Student: What is the target here, and what design do we start from?

Tutor: The target is a DRBM domain-containing protein from the fungus Fistulina hepatica; such domains are best known for binding double-stranded RNA. The binder is an antibody Fv, with a heavy chain (HC) and a light chain (LC). Residue numbers run sequentially along each chain as shown.

Student: Here are the sequences.
Target: MNNQHIDGSVRLNNYLQAKNRLNALNYEQYMEGPRNAPTWTVRVKIDGVVLGSASGRQIHIARDLAANQALETLIQAWGY
Starting binder: VH: QVQLQQSGAEVKKPGESLKISCEASGYTFTFDFIGWVRQMPGKGLEWMGIILIGESATRYSPPFQGQVTITADRSITTAYLEWSSLKASDTAMYYCARLDNDDDDDYREPWGQGTLVTVSS VL: DIQMTQSPDSLAVSLGERATINCESSQTLLSDDSGDNWLAWYQQKPGQPPKLLISWASKRASGVPDRFSGSGSGTSFTLTISSLQAEDVAVYYCQQFYTFLYTFGQGTRLEIK

Predicted starting complex, target first:
């Protein structure tokens, strides 16, 4: 895709690897609701601090959204 | 056929940490929910929480939220139940189970053999 | 969460007689889109893990004798043992799996008498 596409989990991993901080990353993932209509929640932690959180019908989408939030916060704090 | 093998019995003192395991093995695995069940001496069965091993996604029953940690290692299809600081009231039998009651292809729902945890001074 | 209440707490039944155990849920376990009831029955004998008897309210698990049957829908369910055998002495639990917050009933102890 010549246009940018958002893959938050890959982008976050790449950023943290470049900063030599990948081992600070932890995902907390929850499920709730009826089993035939689940809701997934993902929280992204860096050194135990939640920097991104998202919920949705599909866990991989919630994970990417939460990771994008965390990445935006980290770039603002630590730079590119 | 799925088999669940739990780690052995434990005798601990209050304040100690503990991590017990539940290893899933068998003919075919693709996607497993593993649950942990507590049974205190002479009492009934209590759901503690469940984990989807492949995603490490969890749901705790409210009395156990923040009291224990359920984790998984998908590379060896093992679920864990962990206490950071045991109490005497944690004395119980602990079962792991694959309690997905899907009736299509798998009409058996294996339980582990149980892990007896005794916490006393 | 969904509370599960069994009745009676204990039951004494003569060999060869019918045993009936009831289970009530605080919310419906009936799925609108499939018509399925997300309820299971377990048997537990002393010193053993629980054993699945009935799934989906009425489906007998593999290897379970046909004297065991499940019935009911929505919020009210029944486990019936049509002719009690000595090996049926156990504690019986209903369990809902409608949500990811699984819950058991408090259990019903079944004895011979």
């Amino acid at each position: 895709m010549n246009n940018q596409h958002i893959d938050g989990s890959v982008r976050l991993n790449n950023y943290l690897q470049a900063k030599n901080r990948l081992n600070a990353l932890n995902y907390e993932q929850y499920m709730e609701g009826p089993r035939n209509a689940p809701t997934w929640t993902v929280r992204v932690k860096i050194d135990g601090v939640v920097l991104g959180s998202a919920s949705g019908r599909q866990i991989h989408i919630a994970r990417d959204l939460a990771a994008n939030q965390a990445l935006e916060t980290l770039i603002q704090a630590w730079g590119y | 056929q799925v088999q669940l093998q739990q780690s052995g019995a434990e005798v601990k003192k209050p304040g100690e940490s503990l991590k017990i395991s539940c290893e899933a093995s068998g003919y075919t695995f693709t996607f497993d929910f593993i649950g942990w069940v507590r049974q205190m001496p002479g009492k009934g069965l209590e759901w503690m929480g469940i984990i989807l091993i492949g995603e490490s996604a969890t749901r705790y029953s409210p009395p156990f939220q923040g009291q224990v940690t359920i984790t998984a290692d998908r590379s060896i299809t093992t679920a864990y139940l962990e206490w950071s600081s045991l109490k005497a009231s944690d004395t119980a039998m602990y079962y792991c189970a694959r309690l997905d009651n899907d009736d299509d292809d798998d009409y058996r729902e294996p339980w582990g053999q149980g892990t007896l945890v005794t916490v006393s001074s | 969460d969904i509370q599960m209440t069994q009745s009676p707490d204990s039951l004494a039944v003569s060999l060869g007689e019918r045993a009936t155990i009831n289970c009530e849920s605080s919310q419906t376990l009936l799925s609108d889109d499939s018509g399925d009831n997300w309820l299971a029955w377990y048997q537990q004998k002393p010193g053993q893990p629980p054993k699945l008897l009935i799934s989906w309210a009425s489906k007998r698990a593999s290897g379970v004798p046909d004297r065991f049957s499940g019935s009911g829908s929505g919020t009210s369910f029944t486990l019936t043992i049509s002719s009690l055998q000595a090996e049926d002495v156990a504690v019986y639990y209903c369990q809902q799996f409608y949500t990811f917050l699984y819950t058991f009933g408090q259990g019903t102890r079944l004895e011979i008498k």

Tutor: Nothing here comes from a lab: the structures are computed, and each effect is called from how a structure prediction model scores the interface.

Student: Which part of the target does the binder face?

Tutor: It faces a strand running from Q29 to E32, the loop from G33 to P38, nearby W40, and I59 and R63 on helices. In the starting model, HC mostly covers the strand, W40 and the helices, while LC mostly covers the loop, especially R35. M31 sits between them and touches both chains.

Student: The first step makes three substitutions: T to Y at position 58 and R to H at position 59 of HC, and F to H at position 100 of LC. What happens?

Tutor: The variant is predicted to bind far more weakly, so the template stays. In the template, HC T58 pairs backbone to backbone with the target's Q29 and M31, HC R59 forms a salt bridge with E32, and LC F100 packs against M31, E32, R35 and P38. The model can't place the variant confidently, so its new contacts are unknown. One likely factor is that H is smaller and more polar than F, but the three changes can't be separated.

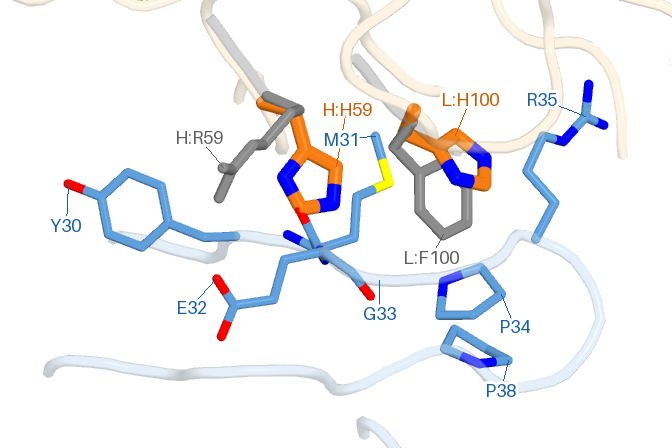
F to H at position 100 of LC and R to H at position 59 of HC, laid onto the earlier design's pose near the target's M31, E32 and R35; old side chains are gray, new ones orange and target residues blue. Only one of the repeated predictions is pictured each time, with dashes for its possible hydrogen bonds; the text follows the consensus of the predictions, so the two can differ.

Student: Next come D to Y at position 100 of HC and F to Y at position 97 of LC.

Tutor: This is a much poorer predicted binder, and the template is unchanged. Both original residues only graze the target's R35, and no trustworthy placement emerges for the variant. Replacing D100 removes a negative charge near a positive one, which may hurt, though the pair was tested together.

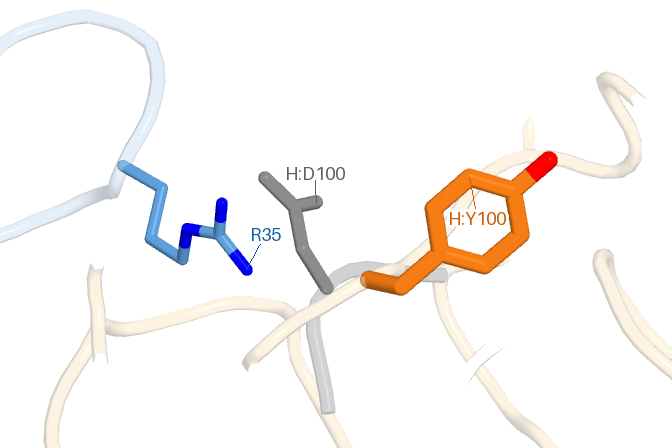
D to Y at position 100 of HC, laid onto the earlier design's pose near the target's R35.

Student: What about T to V at position 58 of HC with Y to N at position 102 of LC?

Tutor: It is expected to be a far weaker binder, and the template holds. LC Y102 packs on the target's R35 and hydrogen-bonds to it; HC T58 has its backbone pairing with Q29 and M31. The variant's pose is too uncertain to read. N lacks Y's aromatic ring, so lost packing on R35 is a plausible cause, but V58 can't be ruled out.

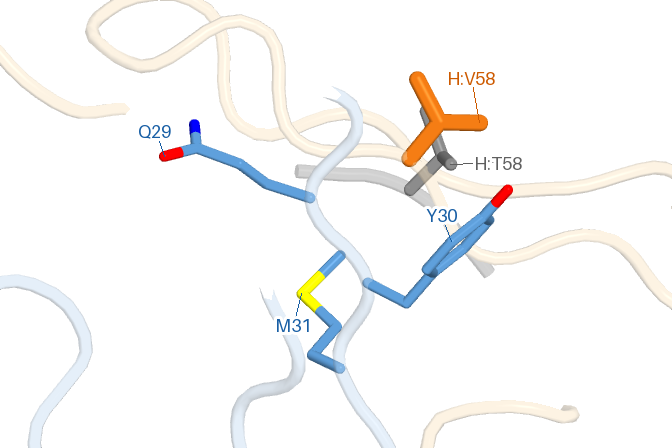
T to V at position 58 of HC, laid onto the earlier design's pose near the target's Q29, Y30 and M31.

Student: Now T to R at position 58 and R to F at position 59 of HC, plus F to W at position 97 of LC.

Tutor: The result is a much weaker predicted binder, so the template remains. HC R59 had paired its charge with the target's E32, and F has no charge to offer in return. That probably matters, yet R58 and W97 changed too, and the model settles on no reliable pose.

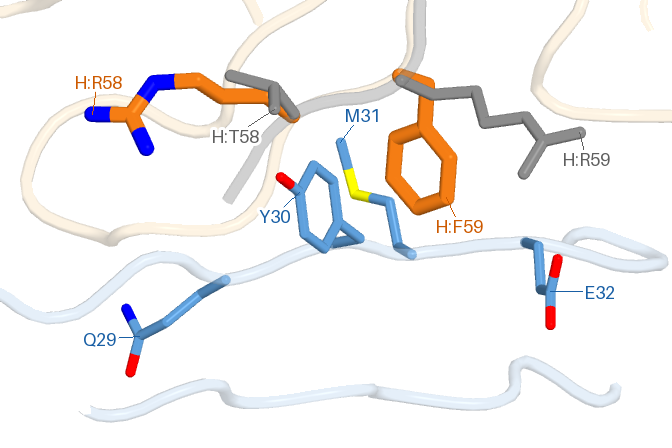
R to F at position 59 and T to R at position 58 of HC, laid onto the earlier design's pose near the target's Q29, M31 and E32.

Student: The next step is all in LC: D to G at position 33, Y to N at position 98 and F to L at position 100.

Tutor: It is a poorer predicted binder, and the template is kept. D33 hydrogen-bonds to the target's N36, Y98 pairs through its backbone with R35, and F100 fills the area around M31 and P38. The variant's arrangement is unclear. G has no side chain with which to keep a polar contact to N36, and L is not aromatic like F; either loss could contribute.

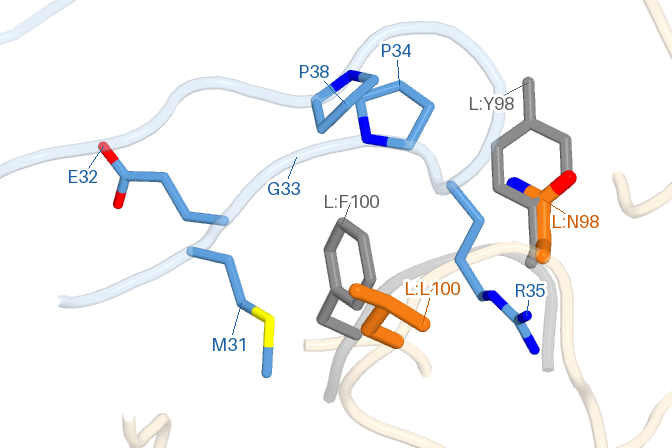
F to L at position 100 and Y to N at position 98 of LC, laid onto the earlier design's pose near the target's M31, R35 and P38.

Student: Then F to L at position 97 and Y to F at position 102, both in LC?

Tutor: The variant is predicted to bind much more weakly; the template stands. F102 keeps an aromatic ring but lacks Y's hydroxyl, so the hydrogen bond to the target's R35 is probably lost. L97 may also play a part, and there is no dependable pose to settle it.

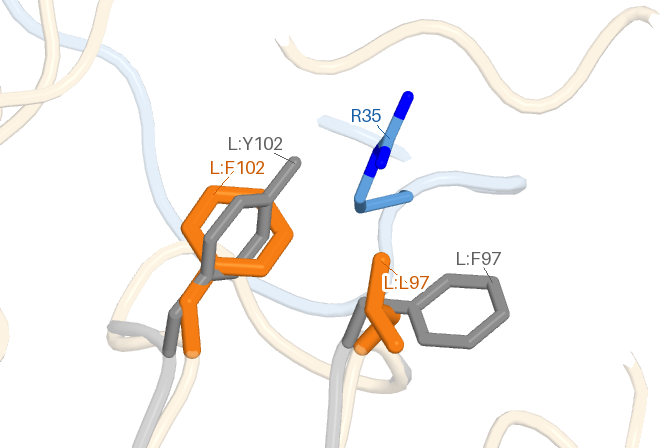
Y to F at position 102 and F to L at position 97 of LC, laid onto the earlier design's pose near the target's R35.

Student: Three HC substitutions follow: T to I at position 58, R to S at position 59 and N to D at position 101.

Tutor: This one is a better predicted binder and becomes the template. I58 keeps the backbone pairing with the target's Q29 and M31. S59 still packs on M31 but gives up the salt bridge with E32. D101 forms a new salt bridge with R35, where N101 had no steady contact, and the unchanged HC Y60 now packs on the target's Y30. The opposite charges of D101 and R35 may help, but the gain belongs to the set.

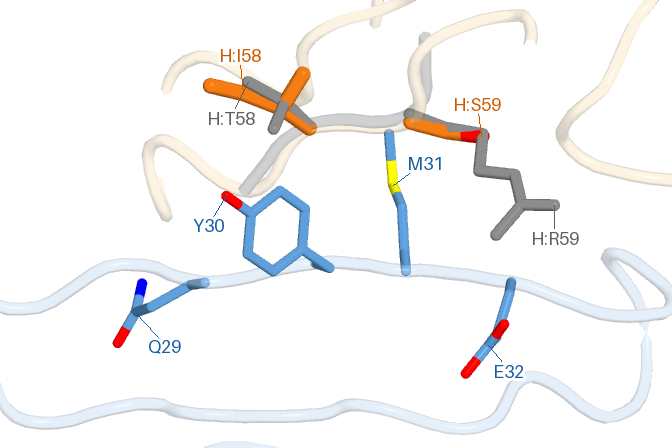
T to I at position 58 and R to S at position 59 of HC, near the target's Q29, Y30, M31 and E32.

Student: On that template, LC gets Y to R at position 98, T to A at position 99 and Y to L at position 102.

Tutor: It is expected to be a far weaker binder, so the new template stays. Y98 packs on the target's P34 and pairs by backbone with R35, T99 packs on G33, and Y102 both packs on and hydrogen-bonds to R35. The variant has no clear placement. R98 puts a positive charge near R35, so repulsion is one possible reason among three changes.

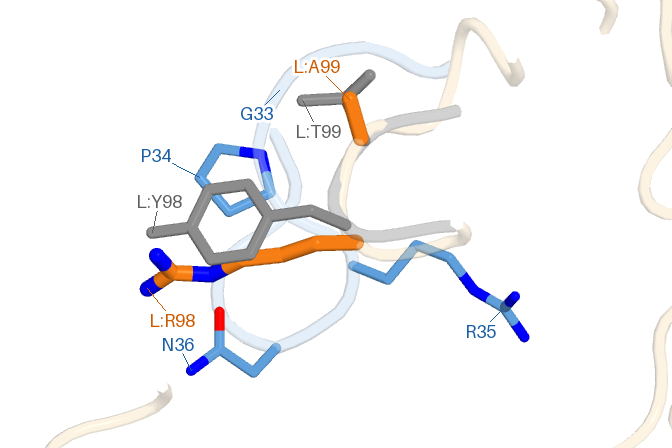
Y to R at position 98 and T to A at position 99 of LC, laid onto the earlier design's pose near the target's G33, P34 and R35.

Student: Next are F to K at position 31 and L to F at position 99 of HC, with S to D at position 31 of LC.

Tutor: The trio is predicted to bind more tightly and is carried forward. The contacts don't explain why. LC D31 keeps the hydrogen bond to the target's N36 that S31 already made, and the two HC positions have no steady target contact before or after.

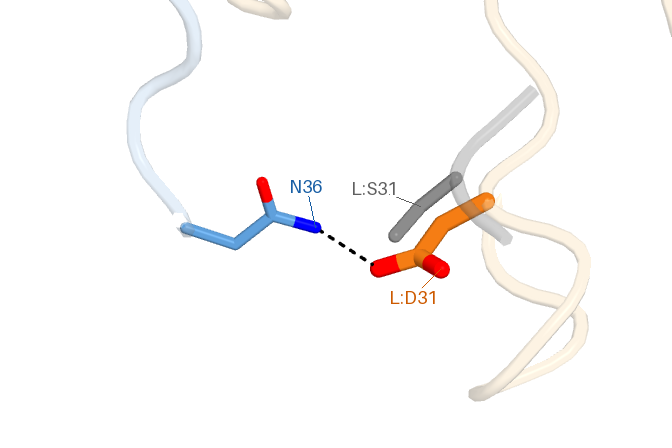
S to D at position 31 of LC, near the target's N36.

Student: What do I to P at position 51, A to N at position 57 and I to S at position 58 do in HC?

Tutor: They give a much poorer predicted binder, leaving the template alone. I51 only brushes the target's M31, A57 packs on Q29, M31 and W40, and I58 supplies backbone pairing to Q29 and M31. The variant can't be positioned with confidence. N is bulkier and more polar than A, which may suit that packed spot badly, but P51 and S58 are equally open to blame.

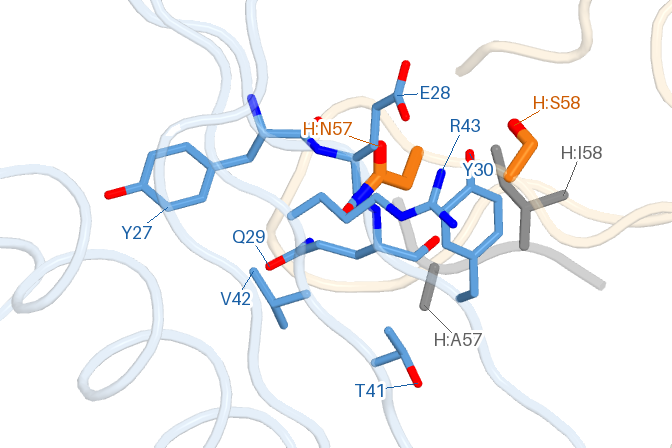
A to N at position 57 and I to S at position 58 of HC, laid onto the earlier design's pose near the target's Q29 and Y30.

Student: And A to S at position 57, I to A at position 58 and D to L at position 101, again in HC?

Tutor: This is predicted to be a far weaker binder, and the template persists. Here the binder shifts to a different pose: S57 just reaches the target's R43 and V50, A58 has no steady contact, and L101 packs on A77. The salt bridge between D101 and R35 is gone, as uncharged L cannot make it. That may have loosened the original arrangement, though no single change is isolated.

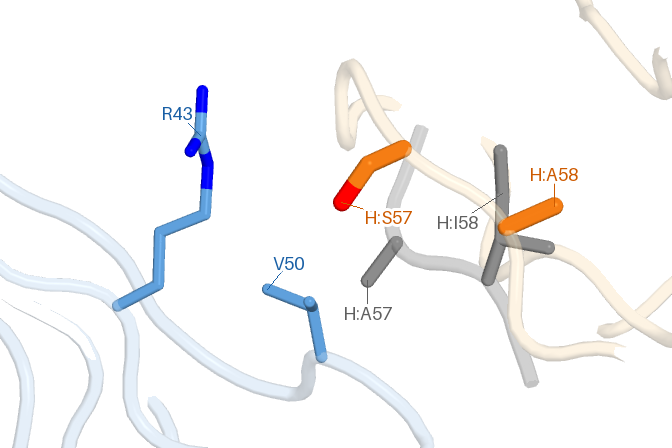
A to S at position 57 and I to A at position 58 of HC, with the old binder laid onto the new pose, near the target's R43 and V50.

Student: The next pair is R to K at position 108 of HC and Y to H at position 102 of LC.

Tutor: It is a better predicted binder and the new template. H102 keeps the hydrogen bond to the target's R35 but not Y's packing on it. Elsewhere, the backbone of HC F99 gains a hydrogen bond to R35, and LC Y98 packs on P34. HC position 108 has no steady target contact either way. H's ability to hydrogen-bond probably helps it serve here, but the two substitutions share the credit.

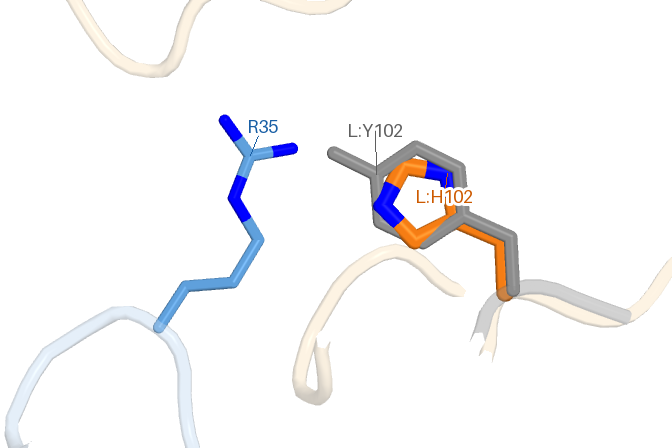
Y to H at position 102 of LC, near the target's R35.

Student: Now F to S at position 29 and G to D at position 54 of HC, together with F to Y at position 97 of LC.

Tutor: No real change: it is expected to bind about as tightly as the template, which is retained. The HC positions have no steady target contact before or after, and LC position 97 grazes R35 with either residue. That fits a neutral result. It also suggests, without proving, that Y97 was not the main problem when it came with Y100 in HC.

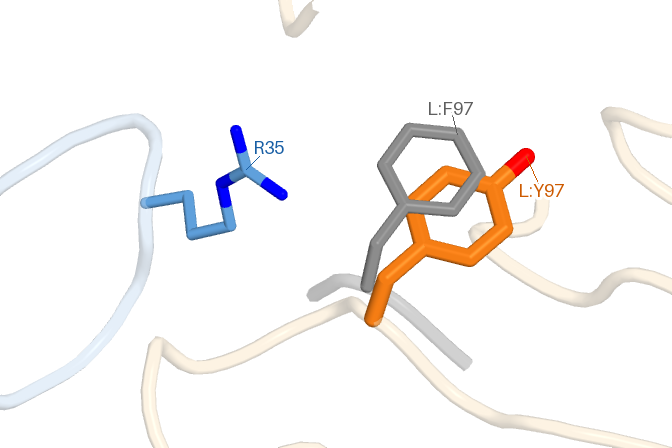
F to Y at position 97 of LC, near the target's R35.

Student: Then two in HC: E to Q at position 55 and A to Q at position 57.

Tutor: The variant is predicted to bind far more weakly, so the template stays put. E55 forms a salt bridge with the target's R63, packs on I59 and hydrogen-bonds through its backbone to Q29. Q is neutral and cannot keep the salt bridge, a likely cost. The larger Q57, replacing an A packed on Q29 and W40, may add to it; no firm pose separates them.

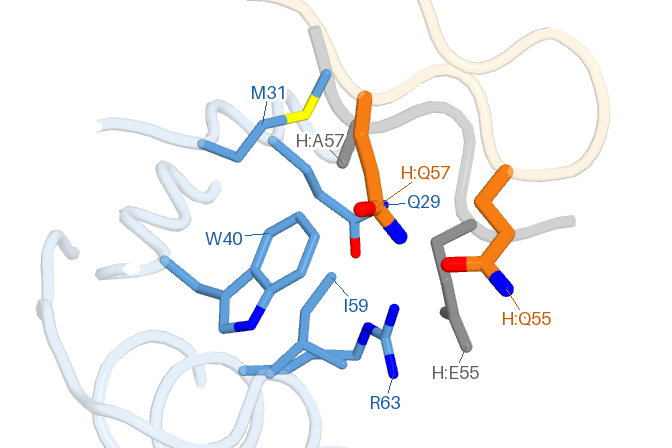
A to Q at position 57 and E to Q at position 55 of HC, near the target's Q29, W40, I59 and R63.

Student: What if HC takes E to D at position 55 and S to T at position 56, while LC takes F to E at position 97?

Tutor: That is a weaker predicted binder, and the template is not replaced. D55 keeps the backbone hydrogen bond to the target's Q29 and the packing on I59, but loses the salt bridge with R63. D has the right charge on a shorter side chain, so reach may be the issue. HC position 56 and LC position 97 still only skim the target, while LC W38 loses packing on N36 and LC T99 on P34, so E55 may not be the whole story.

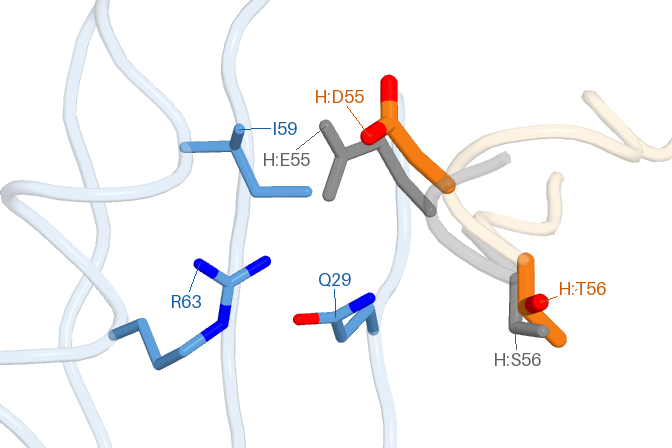
E to D at position 55 and S to T at position 56 of HC, near the target's Q29, I59 and R63.

Student: So which design comes out best overall?

Tutor: The template set by K108 in HC and H102 in LC, which also carries the substitutions from the two earlier improvements. It is a far better predicted binder than the start.
Best design: VH: QVQLQQSGAEVKKPGESLKISCEASGYTFTKDFIGWVRQMPGKGLEWMGIILIGESAISYSPPFQGQVTITADRSITTAYLEWSSLKASDTAMYYCARFDDDDDDDYKEPWGQGTLVTVSS VL: DIQMTQSPDSLAVSLGERATINCESSQTLLDDDSGDNWLAWYQQKPGQPPKLLISWASKRASGVPDRFSGSGSGTSFTLTISSLQAEDVAVYYCQQFYTFLHTFGQGTRLEIK

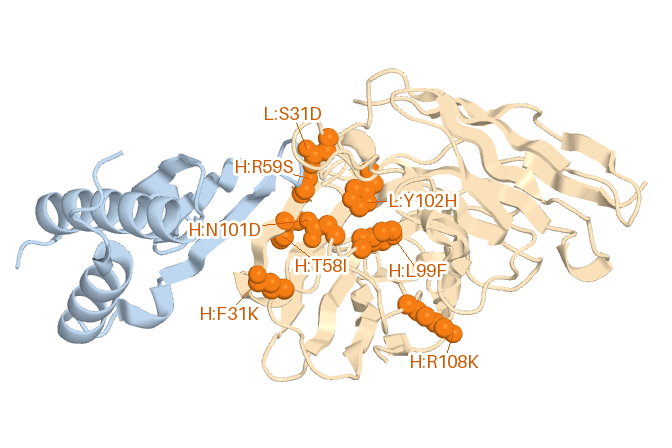
The whole final complex, with the target pale blue, the binder pale orange and side chains that differ from the start as orange spheres.

Student: What does this target want from a binder?

Tutor: On HC, the predictions favor E at position 55, long and negative enough to reach R63; both Q and D came with losses. They favor small A at 57, against Q29 and W40, since N, S and Q all appeared in weaker variants. Position 58 works through its backbone: T and I are both compatible with the pairing, while Y, R, V, S and A sat in losing combinations. At 59, S serves in the best design, so the salt bridge to E32 seems dispensable.

Student: And on LC?

Tutor: They favor aromatic F at 100, packed around M31 and P38, and Y at 98, beside P34 and R35. Position 102 seems to want a ring that can also hydrogen-bond to R35: Y and H fit, whereas N, F and L came with losses. D at 31 suits N36.

Student: What should a designer avoid?

Tutor: The predictions disfavor giving up the charge or reach of E55, crowding A57, and trading the LC aromatics for small, aliphatic or positively charged side chains. Negative charge near R35 looks useful but isn't settled: D101 of HC pairs with it in earlier templates, yet that salt bridge is not among the best design's main contacts. Most substitutions were tested in groups, so these are leanings, and whether any of these designs really binds is unknown.